The starting design is an 82-residue minibinder that lays two helices against an NADPH-dependent FMN reductase-like domain-containing protein from Actinomycetes. All structures and binding outcomes here are computed, not measured.

Target sequence: MARLLLVHHSPSATTTALTDAVLGGARDDAIEGVEVHVRPALEATAEEVLAADAVLLGTSANFGYMSGALKHFFDRTFLDIGGGLGTDGGATGGHESTRTIPYGLYVHGRYDLTGAVRSVESIVSALPWRRAAPVLEVLGDLGPTALEQAHELGATLAALVSPGG

Starting binder: MEEKLKRLAQILINAMEWVVRENPEWLKYLSNKYERVLAELARYNPSLARDFQRRYERVLREAERRAREAARRSGRGGRRRR

The two are predicted to dock like this:
């Protein structure tokens, strides 16, 4: 059973609807053998990230940055999830096994999304993660196209880690 | 069954069209699954399976192109694959 972790900050009806559409894709019944775990960014742990085969990230764009909740998640977890260098410098080679974690990102905002996307990518570039799909950027209201793209984002990440089917 | 196979084929080919540039390891995993899905889909709808096969062939050609480019850069970058 593969594990897909969604770490999200969904403070509005709009971001909640976007998150639900991504989950609908990740849980599409055509995709088998994937457990989808959903964690608010303030609750997600490094252990949950390390247990995941793929990660989905969701955030609002706030004042040109990712949400504070998602930034806090990175602040809490970065060293533990980014490194074979580990916090103790002599940790096992668990991270030299160098499994590249596929990730996806969706962002919603009302003004400008570029700073939020850049701020997430700046952090993620220092992790053993690689983007598995285009960043889903939703500016303003959700339309049918954005909801379809959200479904596809979730389905892509789930299909990438699905063991069979 | 046919409808689930069609949906899965569509999900996988969309994913492969995006990841072909990013990670050959992910493409390999997806393509292995996709080939099994297409073989099964062909039992129900051979015409549709052929349509998916043509899209797949384009992905494979792009993957080969990128692999050759990466090998040239790596060999040039100071270490040939030897």

On the binder's first helix, Arg7 forms salt bridges with target Asp28 and Asp29, Ile11 rests on target Ile31 and Ala155, Asn14 hydrogen-bonds to target Glu152, and Trp18 covers target Pro134. Asn23, in the following loop, meets target Arg130. On the second helix, Trp26 and Leu30 lie against target Leu160, while Lys33 hydrogen-bonds to nearby target backbone.

## Variant 1: Ile11Tyr

Ile11, on the first helix, touches target Ile31 and Ala155. The predicted binding call for Ile11Tyr is an improvement on the starting design, so the edit is carried forward. Tyrosine keeps that packing and adds hydrogen bonds to target Asp28 and His151, so it probably helps by reaching the polar rim of a hydrophobic patch.

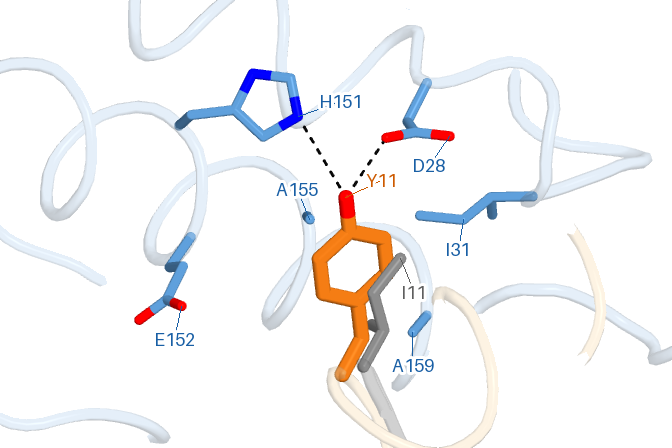
Ile11Tyr, with the old side chain in gray, the new one in orange, and target residues including Asp28, Ile31, His151 and Ala155 in blue. In every panel, a dashed line is a polar contact in that particular model; the discussion ignores those that don't recur across predictions.

## Variant 2: Arg7Val and Leu12Met

On the first helix, Arg7 pairs with target Asp28 and Asp29, and Leu12 leans on target Ala159. The computed result is far weaker binding, and both edits are dropped. Val7 retains only target Ala30, and Met12 just grazes Ala159. The lost salt bridges are a likely cause, though the methionine may contribute.

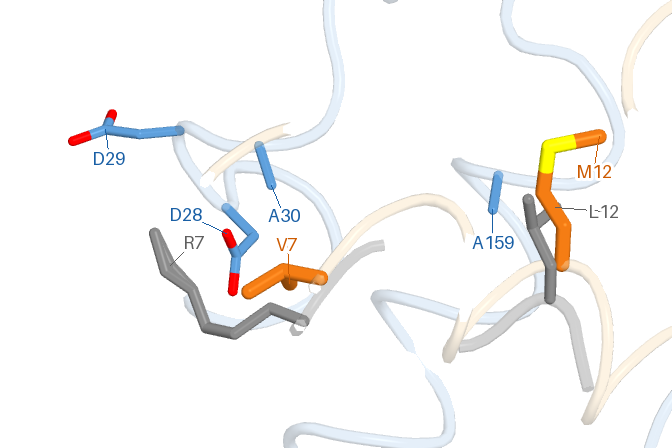
Arg7Val and Leu12Met beside target Asp28, Asp29, Ala30 and Ala159.

## Variant 3: Ala15Lys and Trp26Tyr

Ala15, on the first helix, brushes target Thr156, while Trp26 spans target Thr100, Ile101, Pro102, Arg130, Ala132 and Leu160. Set against the best design so far, this variant is predicted to be a much weaker binder and is discarded. Lys15 hydrogen-bonds to the Ala132 backbone, but Tyr26 keeps only Leu160. Crowding by the lysine or a poorly placed tyrosine hydroxyl could be responsible.

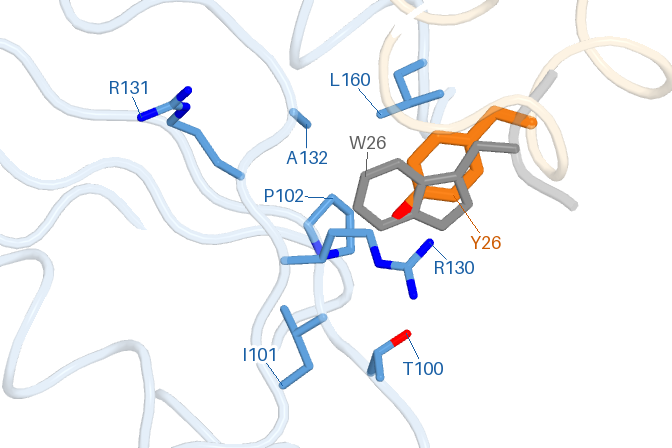
Trp26Tyr among target Thr100, Pro102, Arg130, Ala132 and Leu160.

## Variant 4: Tyr11Gly and Lys33Arg

Tyr11 contacts target Asp28, Ile31, His151 and Ala155, and Lys33 bonds to the target backbone at Ala159 and Ser162. In the model, this variant engages the target far less strongly than the best design so far, so it is set aside. Arg33 preserves those backbone bonds, whereas Gly11 hardly reaches the target. That suggests the missing tyrosine matters more, and glycine also tends to destabilize helices.

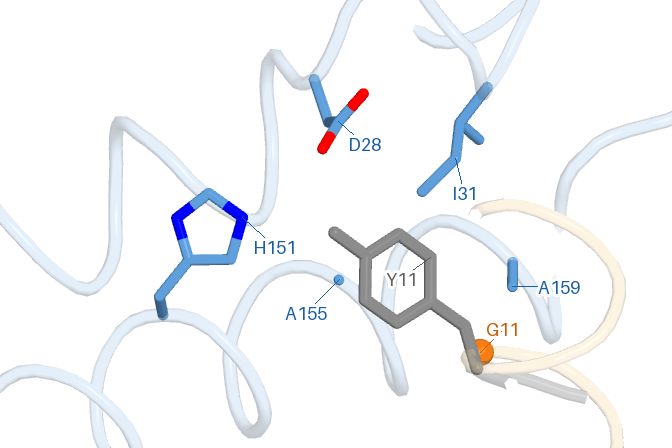
Tyr11Gly facing target Asp28, Ile31, His151 and Ala155.

## Variant 5: Trp26Phe

Trp26 occupies the patch around target Pro102, Arg130 and Leu160. As far as predicted binding goes, Trp26Phe is beneficial, and it joins Tyr11 in the best design so far. Phenylalanine keeps the old partners except target Ile101, and binder Val19 now reaches target Ala132, although binder Trp18 and Tyr29 lose hydrogen bonds to target backbone. A smaller, wholly nonpolar ring may let the helices settle better.

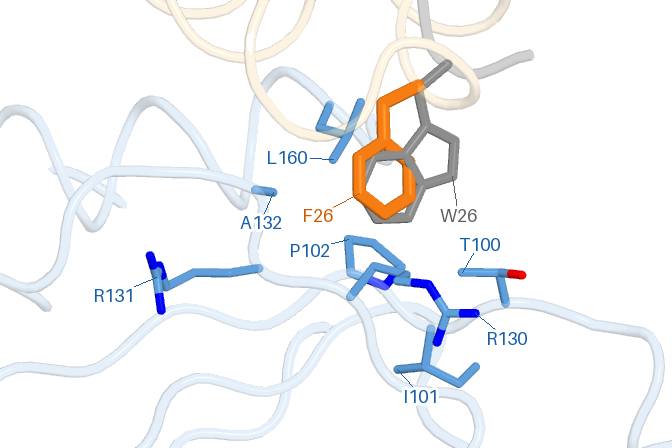
Trp26Phe surrounded by target Thr100, Ile101, Pro102, Arg130 and Leu160.

## Variant 6: Tyr29Thr

Tyr29, on the second helix, makes only glancing contact with target Leu160. Tyr29Thr is expected to render the binder neither more nor less potent, so tyrosine stays. Threonine sits more snugly against Leu160, but binder Lys33 loses its bond to that residue's backbone, and the effects may cancel.

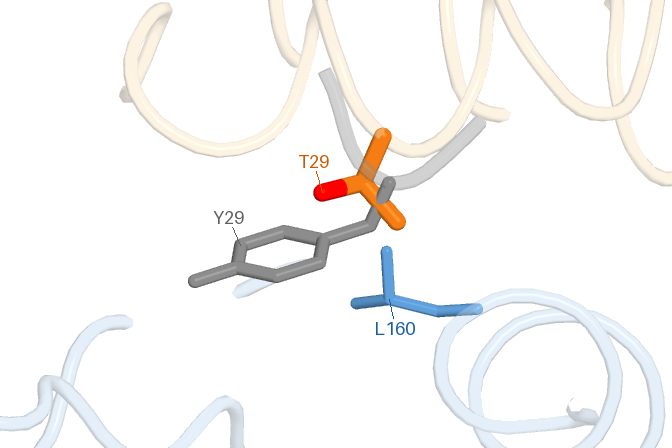
Tyr29Thr next to target Leu160.

## Variant 7: Asn23Gly

In the best design so far, loop residue Asn23 hydrogen-bonds to the backbone of target Arg131. The call for Asn23Gly is weakened predicted binding, and the edit is dropped. Glycine loses that bond and only skims target Arg130, which suggests the loop benefits from a polar side chain that anchors it.

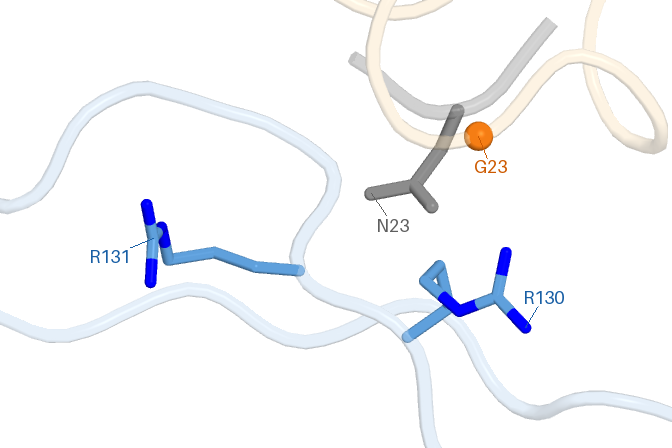
Asn23Gly near target Arg130 and Arg131.

## Variant 8: Tyr11Gln and Asn14Asp

Tyr11 links target Ile31 and Ala155 with Asp28 and His151, and Asn14 bonds to target Glu152. Computed binding for the pair is much weaker, so neither edit is kept. Gln11 holds Asp28 and Ala155 but gives up Ile31 and His151, while Asp14 finds no lasting partner. Both thinner packing and repulsion between Asp14 and Glu152 are plausible costs.

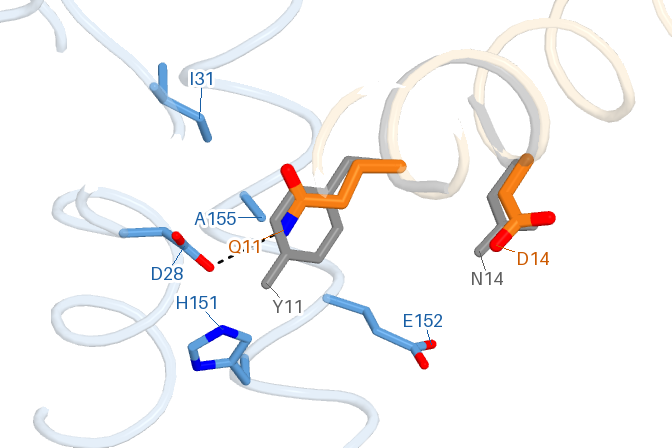
Tyr11Gln and Asn14Asp opposite target Asp28, Ile31, His151, Glu152 and Ala155.

## Variant 9: Lys4Leu and Val19Ile

Early in the first helix, Lys4 touches target Ala30 and forms a salt bridge with target Asp29; further along, Val19 meets target Ala132. Compared with the best design so far, this variant is a weaker binder in the model and is not retained. Both new residues keep the same packing partners, but leucine cannot pair with a carboxylate. That may explain the decline, though the bulkier Ile19 cannot be ruled out.

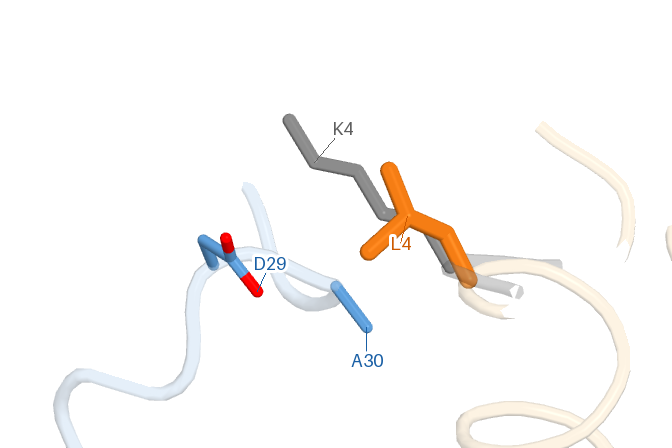
Lys4Leu alongside target Asp29 and Ala30.

## Variant 10: Arg7Leu

Arg7 bridges to target Asp28 and Asp29 and lies over target Ala30. The Arg7Leu variant is predicted to engage the target less strongly than the best design so far, so arginine stays. Leucine, like valine earlier, keeps only Ala30. With no accompanying edit, this is clearer evidence that the acidic loop favors a positive partner.

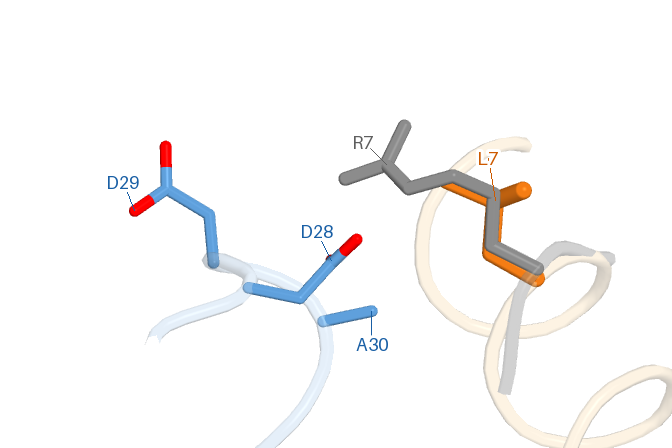
Arg7Leu against target Asp28, Asp29 and Ala30.

## Variant 11: Tyr11Ile and Asn23Gln

Tyr11 hydrogen-bonds to target Asp28 and His151, and Asn23 to the backbone of target Arg131. For predicted binding, the combination is beneficial, and both edits are carried forward with Phe26.

Ile11 gives up the hydrogen bonds but still covers target Ile31 and Ala155. Gln23, a methylene longer than asparagine, keeps the backbone bond while also resting on target Arg130. Since tyrosine beat isoleucine earlier, glutamine may supply the gain, but the background has changed and no variant tests it alone.

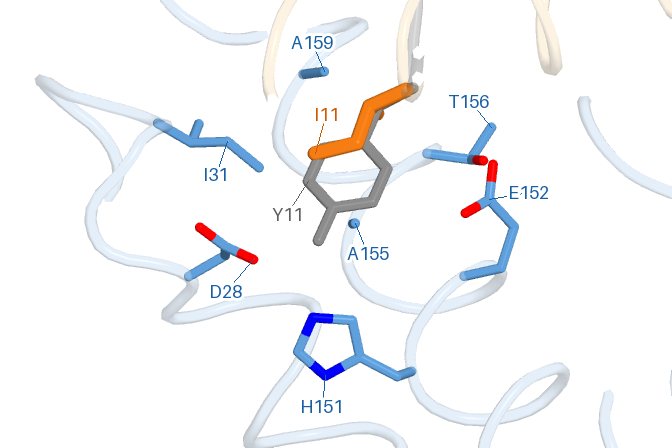
Tyr11Ile with target Asp28, Ile31, His151 and Ala155.

## Variant 12: Ile11Trp and Asn14Val

Ile11 sits on target Ile31 and Ala155, and Asn14 bonds to target Glu152. These edits render the binder far less potent in the model and are discarded. Trp11 adds target Asp28 and Ala30, but Val14 has no stable contact, and binder Gln23, Phe26 and Lys33 each lose an interaction. The large indole may shift the binder, or losing the asparagine may loosen it.

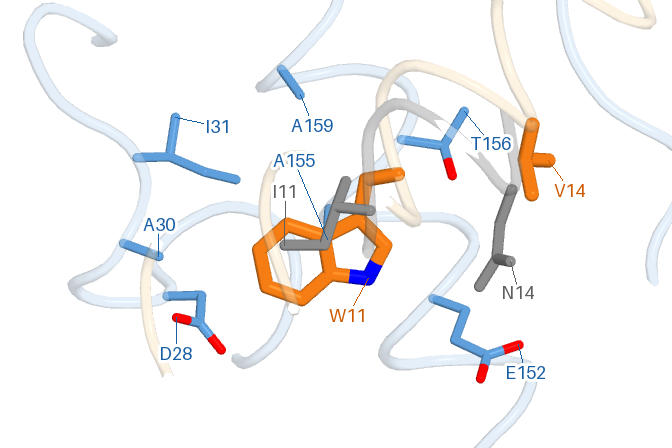
Ile11Trp and Asn14Val near target Asp28, Ala30, Ile31, Glu152 and Ala155.

## Variant 13: Gln23Phe

Gln23 lies along target Arg130 and bonds to the backbone of target Arg131. The predicted call for Gln23Phe is sharply weakened binding, so glutamine stays. The ring still meets Arg130 but cannot supply the hydrogen bond, and binder Arg7 loses its salt bridge to target Asp29. Bulk in the loop may therefore disturb how the first helix sits.

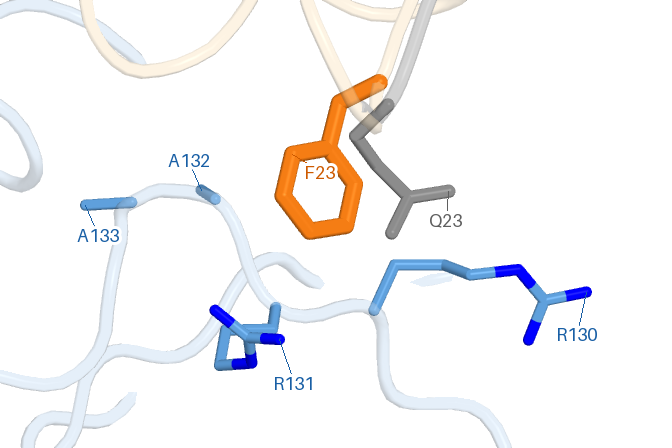
Gln23Phe beside target Arg130, Arg131, Ala132 and Ala133.

## Variant 14: Trp18Leu

Trp18, on the first helix, covers the target from Arg131 to Pro134. Computed binding for Trp18Leu is essentially unaltered, and tryptophan is retained. Leucine reaches only target Ala133 and Pro134, and binder Asn14 loses its hydrogen bond. New packing elsewhere, including binder Val19 against target Leu160, may compensate.

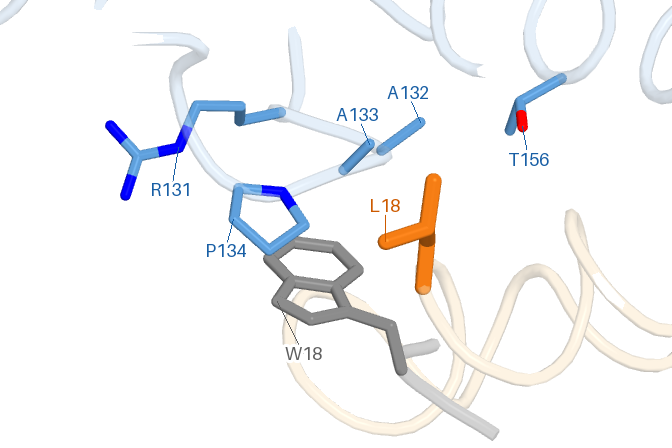
Trp18Leu over target Arg131, Ala132, Ala133 and Pro134.

## Variant 15: Gln23Trp and Arg36Asn

Gln23 contacts target Arg130 and Arg131, while Arg36, on the second helix, scarcely reaches target Gly164. Set against the best design so far, this variant is predicted to be a far weaker binder and is dropped. Asn36 bonds to the backbone of target Gly165. Trp23 loses the Arg131 bond and occupies target Thr100, Pro102 and Arg130, which binder Phe26 vacates, so the rings probably compete for one site.

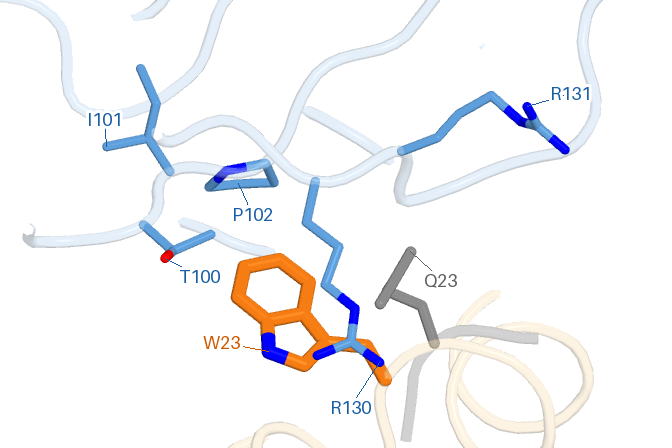
Gln23Trp among target Thr100, Ile101, Pro102, Arg130 and Arg131.

## Variant 16: Leu8Tyr

Leu8, on the first helix, lightly brushes target Ala30, Ile31 and Ala159. The Leu8Tyr variant is expected to engage the target about as strongly as the best design so far, and it is not adopted. Tyrosine settles against Ile31, but binder Lys4 and Lys33 lose some packing, perhaps offsetting the gain.

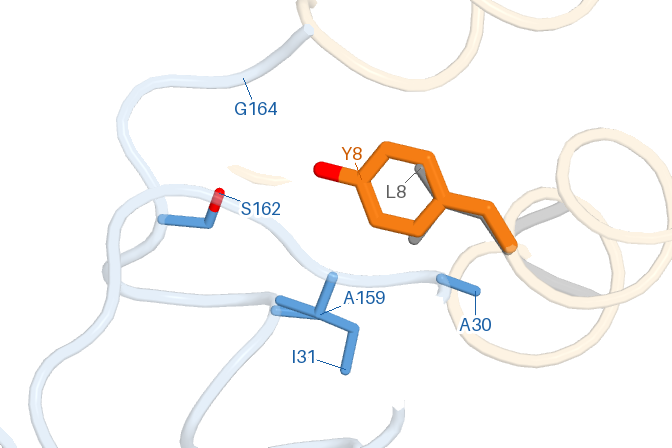
Leu8Tyr near target Ala30, Ile31 and Ala159.

## Variant 17: Arg36Leu

Arg36 is in marginal contact with target Gly164. As far as modelled binding goes, Arg36Leu is neutral, so arginine remains. Leucine touches target Gly165, but a glycine at the chain's end probably offers little surface to bury.

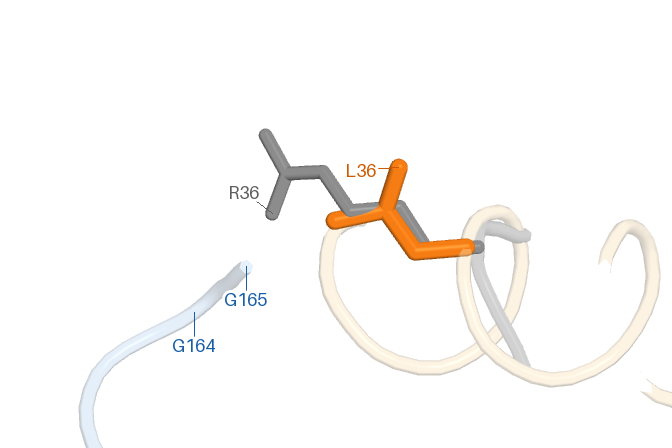
Arg36Leu next to target Gly164 and Gly165.

## Variant 18: Leu30Arg

Leu30, on the second helix, presses against target Leu160. Leu30Arg is predicted to render the binder much less potent and is rejected. Arginine still reaches Leu160, but binder Phe26 loses target Pro102 and Ala132, and binder Gln23 loses its hydrogen bond. A charge in this hydrophobic patch likely unsettles the neighboring side chains.

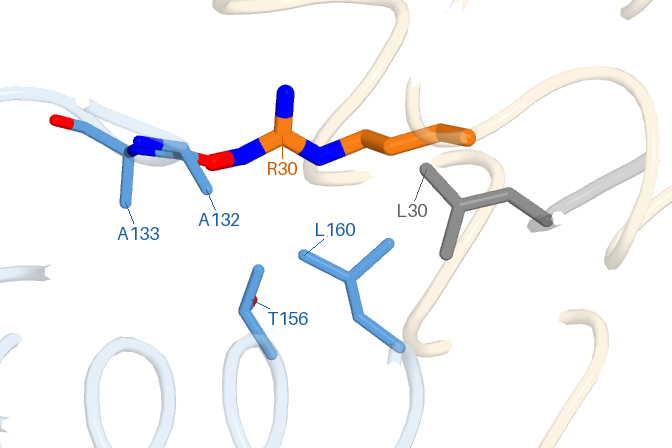
Leu30Arg facing target Ala132, Ala133, Thr156 and Leu160.

## The resulting design and what the target wants

The overall best is variant 11, with a confidently modelled interface and far better predicted binding than the start. Because position 11 returns to isoleucine, its only net edits are Asn23Gln and Trp26Phe.

Final binder: MEEKLKRLAQILINAMEWVVREQPEFLKYLSNKYERVLAELARYNPSLARDFQRRYERVLREAERRAREAARRSGRGGRRRR

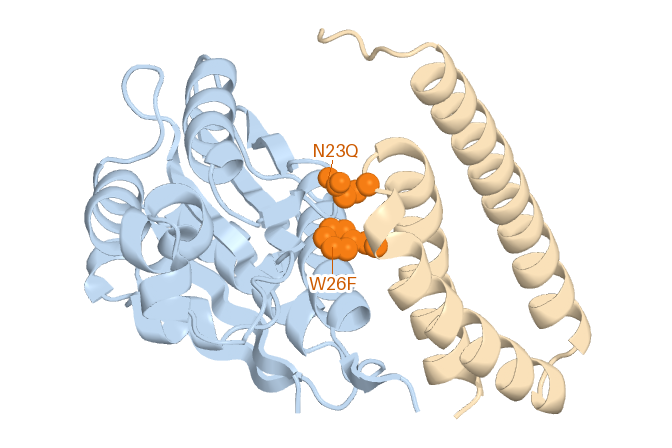
The whole final complex, with the target in pale blue, the binder in pale orange, and the changed side chains Gln23 and Phe26 as orange spheres.

On the binder's first helix, the predictions favor positive charge facing target Asp28 and Asp29, supplied by Arg7 and possibly Lys4. Position 11 suits isoleucine or tyrosine, covering target Ile31 and Ala155. Asn14 is a sensible partner for target Glu152, although it is never edited alone, and position 18 accepts either tryptophan or leucine over target Pro134.

In the loop, they favor an amide at position 23 that reaches the backbone of target Arg131. On the second helix, they favor nonpolar Phe26 and Leu30 around target Leu160, with Lys33 bonding to nearby target backbone. The single edits at peripheral binder positions 8, 29 and 36 make little predicted difference.

The predictions argue against removing the charge at position 7, placing glycine or a large aromatic at 23, and putting arginine at 30. Glycine, glutamine or tryptophan at 11, aspartate or valine at 14, lysine at 15 and tyrosine at 26 also deserve caution, though each appears only alongside another edit.